Q: The target is bacterioferritin, a bacterial iron-storage protein, with this sequence: MVQKASSKLTDMLNKAIAREIQVSVQYMWQHVMAKGMNSAEVAEVFEEVAISEMKHAEKIAERIFYFDITPTTKPDPIKVGGTLAEMLEADAKAEEEAIDLYKQIIKQADSEGDSTTRLLFEQILADEEEHHDRFTTLLGK

The starting design is an 87-residue minibinder: RRRSDDDDDRERLAVFFFAGLVGYFPQNGIDLSIFRDLVSGSSAELRDKIAEYEDELPPEFVRVLTDYAPRLSDASLRFVRDYVERQ

Computed backbone of the complex, before any changes:
Amino acid sequence: MVQKASSKLTDMLNKAIAREIQVSVQYMWQHVMAKGMNSAEVAEVFEEVAISEMKHAEKIAERIFYFDITPTTKPDPIKVGGTLAEMLEADAKAEEEAIDLYKQIIKQADSEGDSTTRLLFEQILADEEEHHDRFTTLLGK
Amino acid sequence: RRRSDDDDDRERLAVFFFAGLVGYFPQNGIDLSIFRDLVSGSSAELRDKIAEYEDELPPEFVRVLTDYAPRLSDASLRFVRDYVERQ
């Protein structure tokens, strides 16, 4: 039987896509700002994580398309500006919010017998925990 | 040139970034028609168009656009233009 998804799960997938678009743009913007502040290490982290988030958005969009649902193109609010510390604090918080959402998606997918979505988000969740660790490490936490 | 995969990822990210700006403009009250005009020409014209709008865009935004403009080829910019037209 072909896997189907509830509207609850597909709504959560679209929330995930909107968040991934947001942070991809946000981290790319921060990459430029950090370069302008002569902080090459921090700037490289922003770009590396931005690429990771772009790839997440692509994979999630492919999954929701499998369910014959058009992925959202509207990002969550993009938060830019401030000092490097303020940028890193906003990013760490964004990662914490994503970790919480993605744990909920894993639970929902599992309850629906959707092993492929569960596996996808377990892999993405591991990346988000790594991103969170990178940002908090740069903050000296 | 040896590392075309890294160059491809950086160009793809720039395309993704420019496409995502469709969301940023309305979130910040910037007329999307400005963005449509920015991407209306060739990649060679892009930097000059950004400069034409310098007084109408936030200064940090001008800097970000200027930094990413060189990553876009004519083909990449055409993709962005087509995407923006559909929004």

How does it sit on the target?

A: Every structure and outcome here comes from a computational prediction of the interface, not from measurement. In binder helix 1, Leu13, Phe16 and Phe17 cover a hydrophobic patch that includes target Ile21, Val25, Met28, Trp29 and Met54. In helix 4, Val64 and Tyr68 gather around target Val32. Binder Asp9, Arg10 and Arg12 form salt bridges with target Lys55, Glu47 and Glu58, respectively. This design is the first baseline.

Q: Binder Tyr83, in helix 5, grazes target Thr73. What does Tyr83 to Val do?

A: The variant ranks about the same, so the baseline stays. Val83 has no lasting target contact, and binder Tyr68 loses its hydrogen bond to the backbone of target Met28. The ring at 83 seems to contribute little.

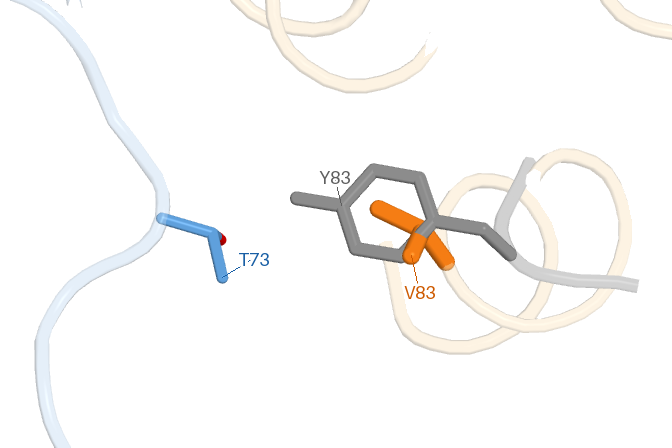
Tyr83 to Val near target Thr73, with the old side chain gray, the new one orange and target residues blue. Throughout, dashed lines are the polar contacts of just the one model drawn; some don't hold up in repeat predictions, and the text doesn't count them.

Q: And Gly23 to Ala, where helix 1 just reaches target Pro75?

A: Predicted affinity is essentially unchanged, and the edit is not kept. The added methyl rests against target Pro75 and binder Tyr24 meets target Val80, apparently too little to matter.

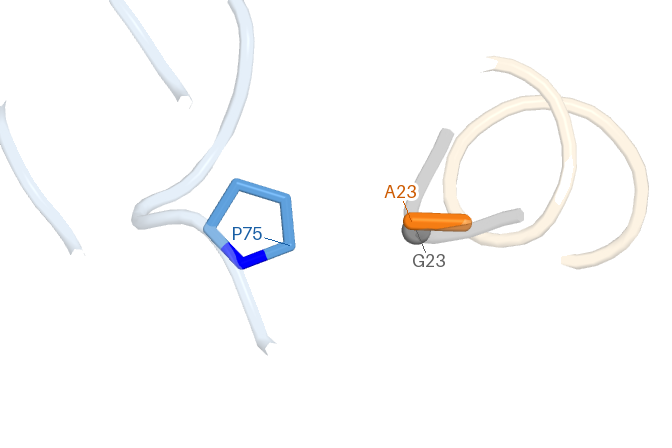
Gly23 to Ala beside target Pro75.

Q: What about Phe17 to Pro with Gln27 to Glu, both in helix 1? Phe17 lies against target Val25, Met28 and Trp29, while Gln27 has no regular partner.

A: Computed binding goes down sharply, and no reliable placement emerges. Proline removes the aromatic ring and probably distorts the helix, though its effect cannot be separated from that of Glu27.

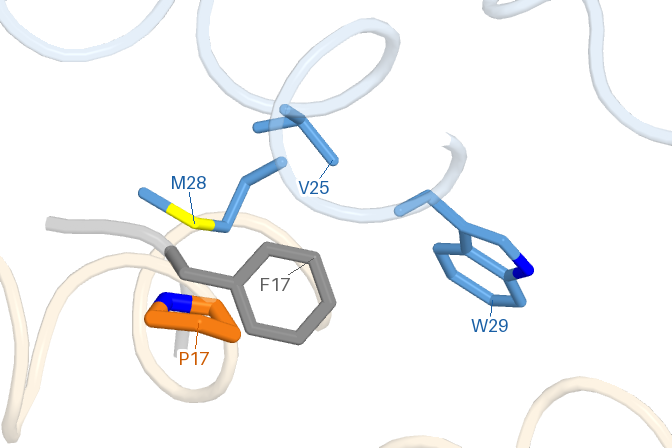
Phe17 to Pro, with target Val25, Met28 and Trp29.

Q: Binder Arg12 leans on target Met54 and pairs with target Glu58. How does Arg12 to Val fare?

A: It ranks lower, and the bound arrangement is uncertain. A short, uncharged valine cannot make that salt bridge, which may explain the drop.

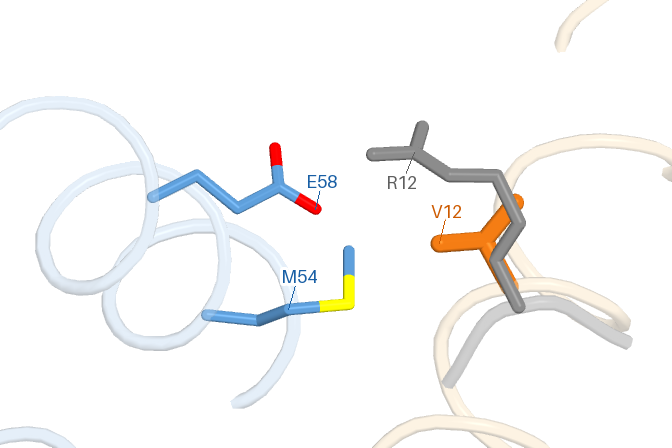
Arg12 to Val, with target Met54 and Glu58.

Q: Binder Leu13 nestles among target Met28, Ala50, Ile51 and Met54, a helical turn from binder Phe17. What follows from Leu13 to Tyr plus Phe17 to Tyr?

A: The modelled interface deteriorates. Tyr13 keeps those neighbours and hydrogen-bonds to the backbone of target Ser24, but Tyr17 retains only target Val25, and helix 4 loses some contacts. Added hydroxyls may fit poorly in this nonpolar patch.

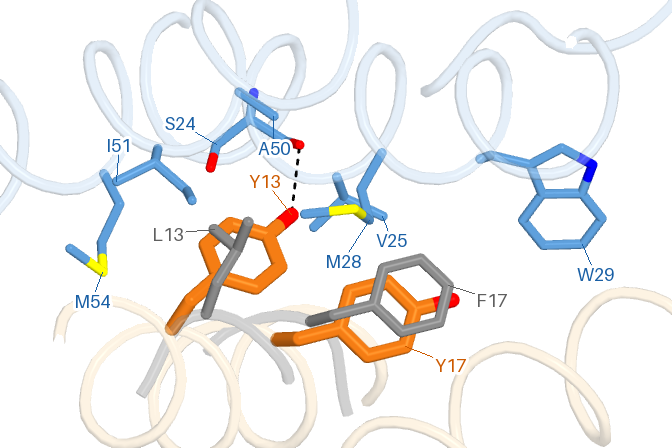
Leu13 to Tyr and Phe17 to Tyr amid target residues including Ser24, Val25, Met28 and Met54.

Q: Suppose Phe17 to Thr comes with Leu21 to Ser and Tyr24 to Glu. Beyond Phe17 on helix 1, Leu21 brushes target Val25 and Trp29, and Tyr24 contacts target Trp29 and Ile78.

A: Predicted affinity is lower, with no dependable geometry to inspect. Making this face polar probably leaves the target's hydrophobic surface poorly matched, but no single edit can be blamed.

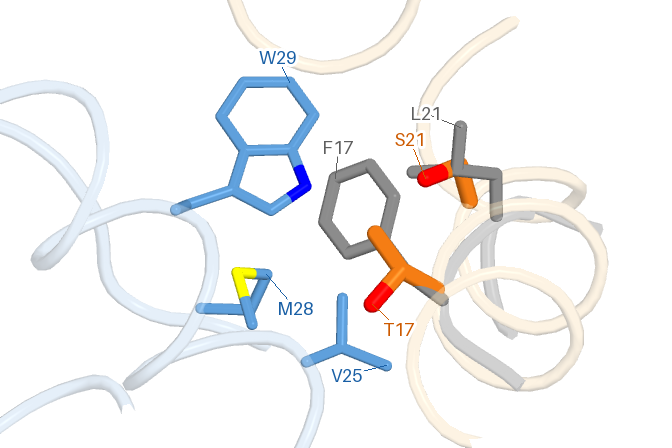
Phe17 to Thr and Leu21 to Ser, with target Val25, Met28 and Trp29.

Q: In helix 4, Asp67 touches target Val32 and forms a salt bridge with target Lys35. What does Asp67 to Trp give?

A: Computed binding holds level, so the starting design remains the baseline. Trp67 lies against both residues, but its position's salt bridge disappears, as does that between binder Arg71 and target Glu47. Added packing may offset the lost charge pairing.

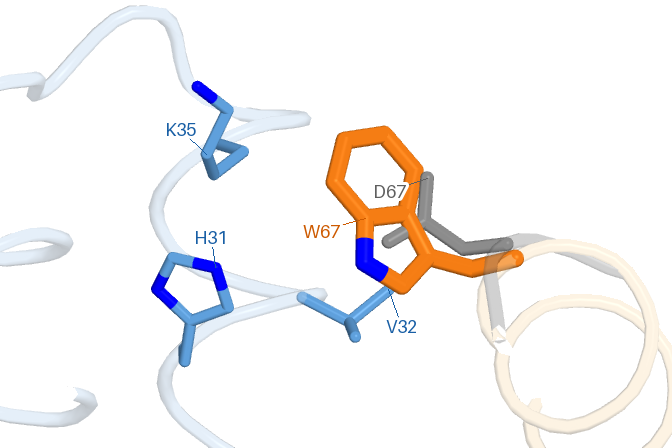
Asp67 to Trp, with target His31, Val32 and Lys35.

Q: Binder Phe35, in helix 2, has no sustained target contact. What happens with Phe35 to Leu?

A: The variant ranks far higher and becomes the baseline. Leu35 also stays off the target. Binder Tyr24, however, trades target Trp29 for target Val25 and Pro75 and hydrogen-bonds to the backbone of target Asp76. Repacking within the binder may shift helix 1, though the contacts do not establish the cause.

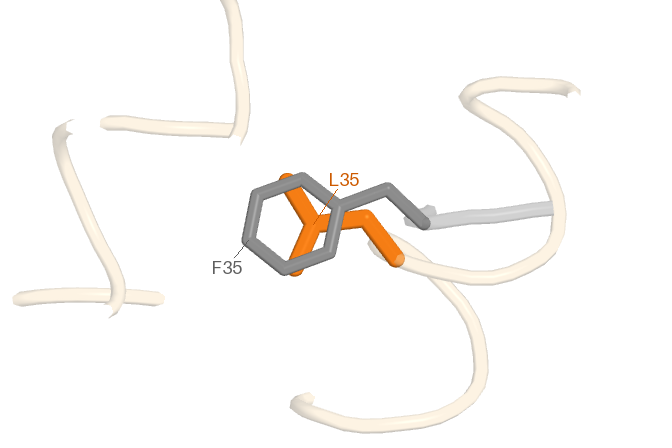
Phe35 to Leu, with no target residue near enough to draw.

Q: How about Asp9 to Ser with Phe17 to Ile? Asp9 meets target Ile51 and Lys55, and Phe17 still spans target Val25, Met28 and Trp29.

A: Predicted affinity is much lower. Ser9 loses the salt bridge, and Ile17 no longer reaches target Trp29. Either the missing charge or the smaller side chain could be responsible.

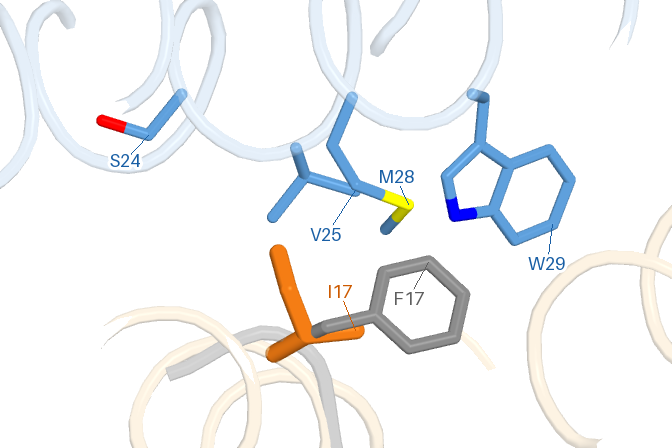
Phe17 to Ile, with target Ser24, Val25, Met28 and Trp29.

Q: And Asp6 to Arg with Asp67 to Tyr? Asp6, early in helix 1, has no stable partner, while Asp67 still meets target Val32 and Lys35.

A: The modelled interface improves, and both edits join the baseline. Tyr67 lies across target His31, Val32 and Lys35 and hydrogen-bonds to the histidine. Binder Gln27 also gains contacts with target Pro77 and Ile78. Arg6 finds no steady partner here, making the ring the more visible explanation, but neither edit is isolated.

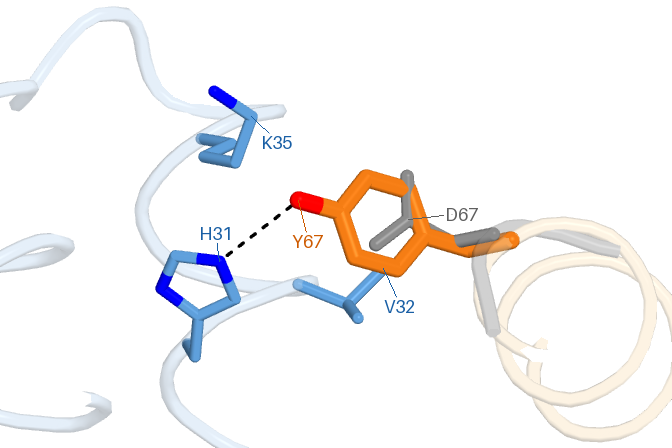
Asp67 to Tyr, with target His31, Val32 and Lys35.

Q: In this baseline, binder Tyr24 rests on target Trp29 and Ile78. What does Tyr24 to Ile do?

A: Computed binding goes down. Ile24 keeps both neighbours, while binder Gln27 loses target Pro77. The smaller side chain may fill the space less well in this setting.

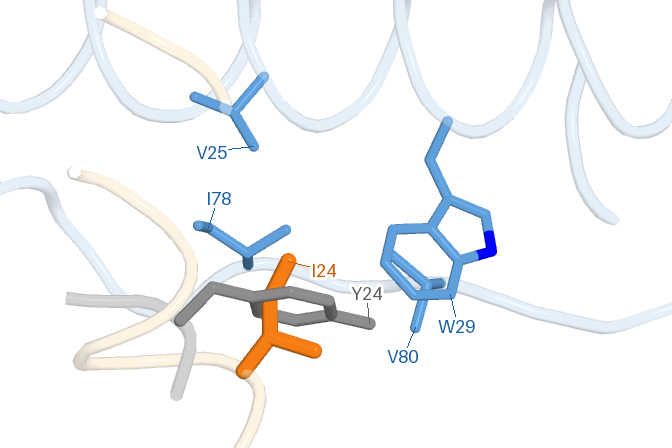
Tyr24 to Ile, with target Val25, Trp29, Ile78 and Val80.

Q: What of Arg12 to Leu, Tyr24 to Glu and Tyr53 to His together? Arg12 meets target Met54 and Glu58, Tyr24 sits as before, and Tyr53 in helix 3 has no persistent target contact.

A: That variant ranks far lower. Leu12 keeps target Met54 but gives up the salt bridge. Glu24 hydrogen-bonds to the backbone of target Ile78 but loses target Trp29. Lost charge pairing and aromatic packing plausibly both contribute, and the role of His53 is unknown.

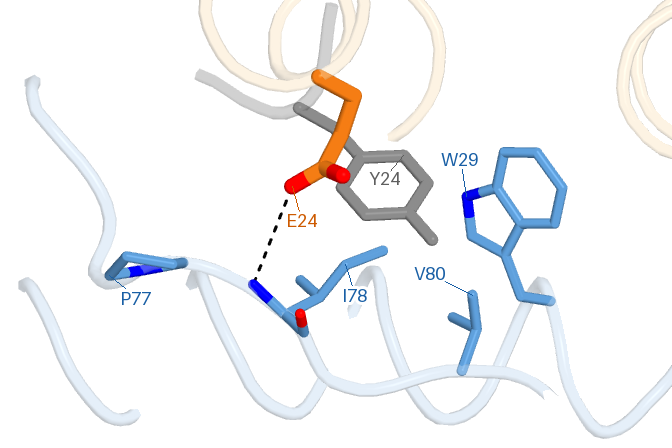
Tyr24 to Glu, with target Trp29, Pro77, Ile78 and Val80.

Q: Consider Gly20 to Leu, Gly23 to Ala and Tyr24 to Ile in helix 1. Gly20 skims target Ile21, Val25 and Pro75, Gly23 skims that proline, and Tyr24 contacts target Trp29 and Ile78.

A: Predicted affinity is higher, and all three enter the baseline. Leu20 meets target Ile21, Ala23 target Pro75, and Ile24 target Val25, while binder Gln27 hydrogen-bonds to the proline's backbone. Since Ala23 alone is neutral in the starting design and Ile24 alone is unfavorable, Leu20 or the combination probably supplies the better fit.

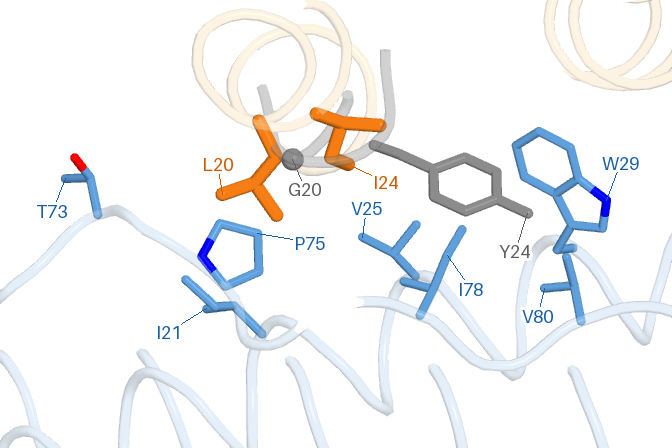
Tyr24 to Ile and Gly20 to Leu among target residues including Ile21, Val25, Trp29 and Pro75.

Q: What about Tyr67 to Leu with Tyr68 to Leu? Tyr67 covers target His31, Val32 and Lys35, and Tyr68 covers target Met28 and Val32, each also making a hydrogen bond.

A: The modelled interface deteriorates markedly. Leu67 keeps only target Val32, Leu68 only target Met28, and the hydrogen bonds vanish. The leucines seem too short to cover this surface.

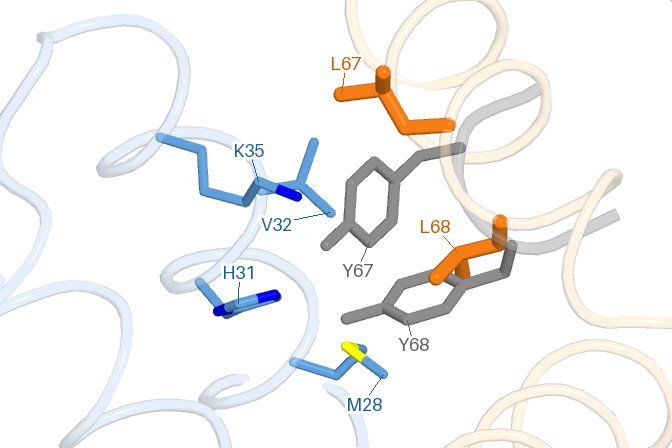
Tyr67 to Leu and Tyr68 to Leu, with target Met28, His31, Val32 and Lys35.

Q: And Tyr67 to Phe, at the ring that hydrogen-bonds to target His31?

A: The ranking hardly moves, so the baseline keeps Tyr67. Phe67 still covers target His31, Val32 and Lys35, and binder Tyr68 now touches the histidine too. The hydroxyl therefore appears dispensable.

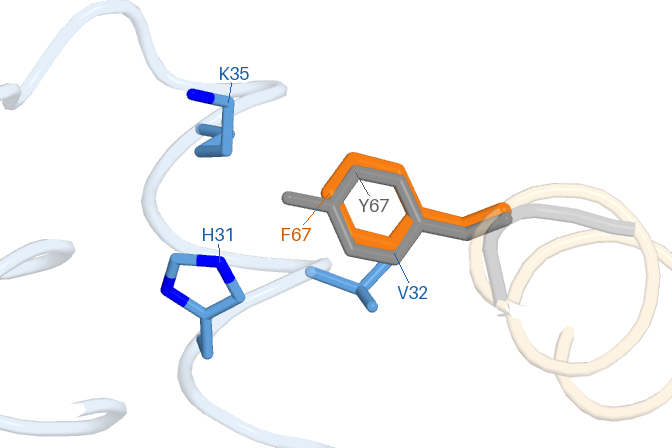
Tyr67 to Phe, with target His31, Val32 and Lys35.

Q: How do Phe17 to Val, Gln27 to Leu and Tyr67 to Pro fare together? Phe17 now touches target Val25 and Met28, Gln27 bonds to target Pro75, and Tyr67 sits as before.

A: Computed binding goes down steeply, and the binder cannot be placed with confidence. Two rings and a hydrogen-bonding side chain are gone, and proline may disrupt helix 4, so several causes are plausible.

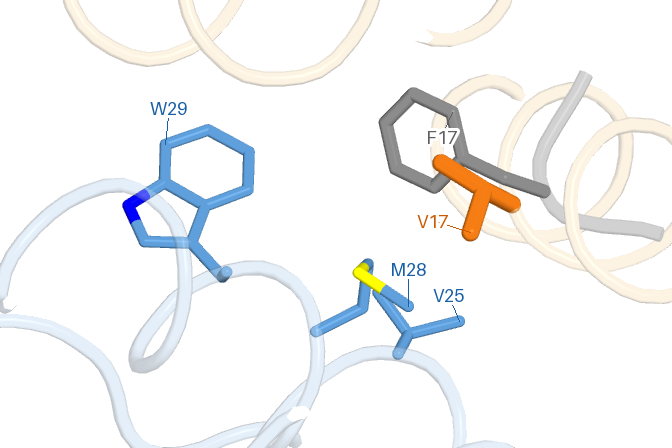
Phe17 to Val, with target Val25, Met28 and Trp29.

Q: What does Tyr67 to Leu do alone, opposite target His31, Val32 and Lys35?

A: It ranks far lower. Leu67 reaches only target Val32, binder Phe16 loses target Ile21, and binder Tyr68 loses its hydrogen bond to target Met28. Given the phenylalanine result, a broad ring seems to matter more than hydrophobicity alone.

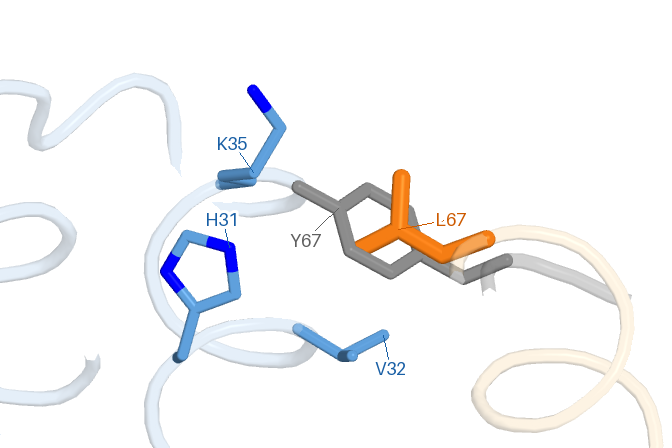
Tyr67 to Leu, with target His31, Val32 and Lys35.

Q: Which design is best overall?

A: The baseline carrying Asp6 to Arg, Gly20 to Leu, Gly23 to Ala, Tyr24 to Ile, Phe35 to Leu and Asp67 to Tyr: RRRSDRDDDRERLAVFFFALLVAIFPQNGIDLSILRDLVSGSSAELRDKIAEYEDELPPEFVRVLTYYAPRLSDASLRFVRDYVERQ

It ranks far higher than the start and has a confidently predicted interface, in which Arg6 now pairs with target Glu44.

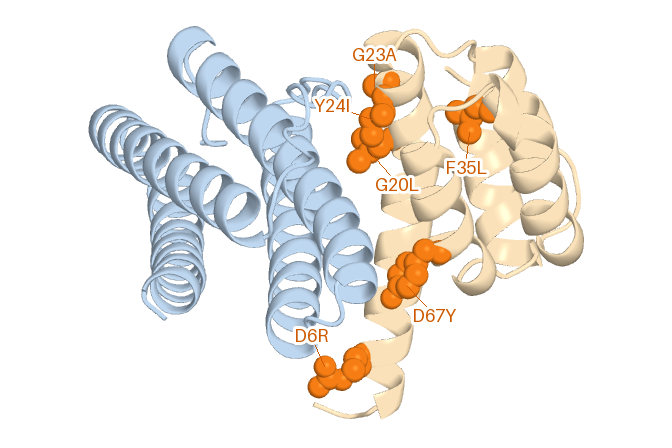
The final complex, with the target pale blue, the binder pale orange and side chains that differ from the start as orange spheres.

Q: What does this target want from a binder?

A: The predictions favor a hydrophobic face on helix 1, with Leu13, Phe16 and Phe17 over the patch around target Val25, Met28 and Met54, extended by Leu20, Ala23 and Ile24 as a set. On helix 4, they favor tyrosine or phenylalanine at 67, beside Tyr68, while tryptophan gives no gain in the starting design. Complementary charges border the interface, notably Arg12 opposite target Glu58, and away from it leucine is preferred to phenylalanine at binder position 35.

The predictions disfavor leucine at 67, valine at 12 and isoleucine at 24 on its own. Every variant that replaces Phe17, puts glutamate at 24 or adds proline to an interface helix also ranks lower, although those edits always come with others.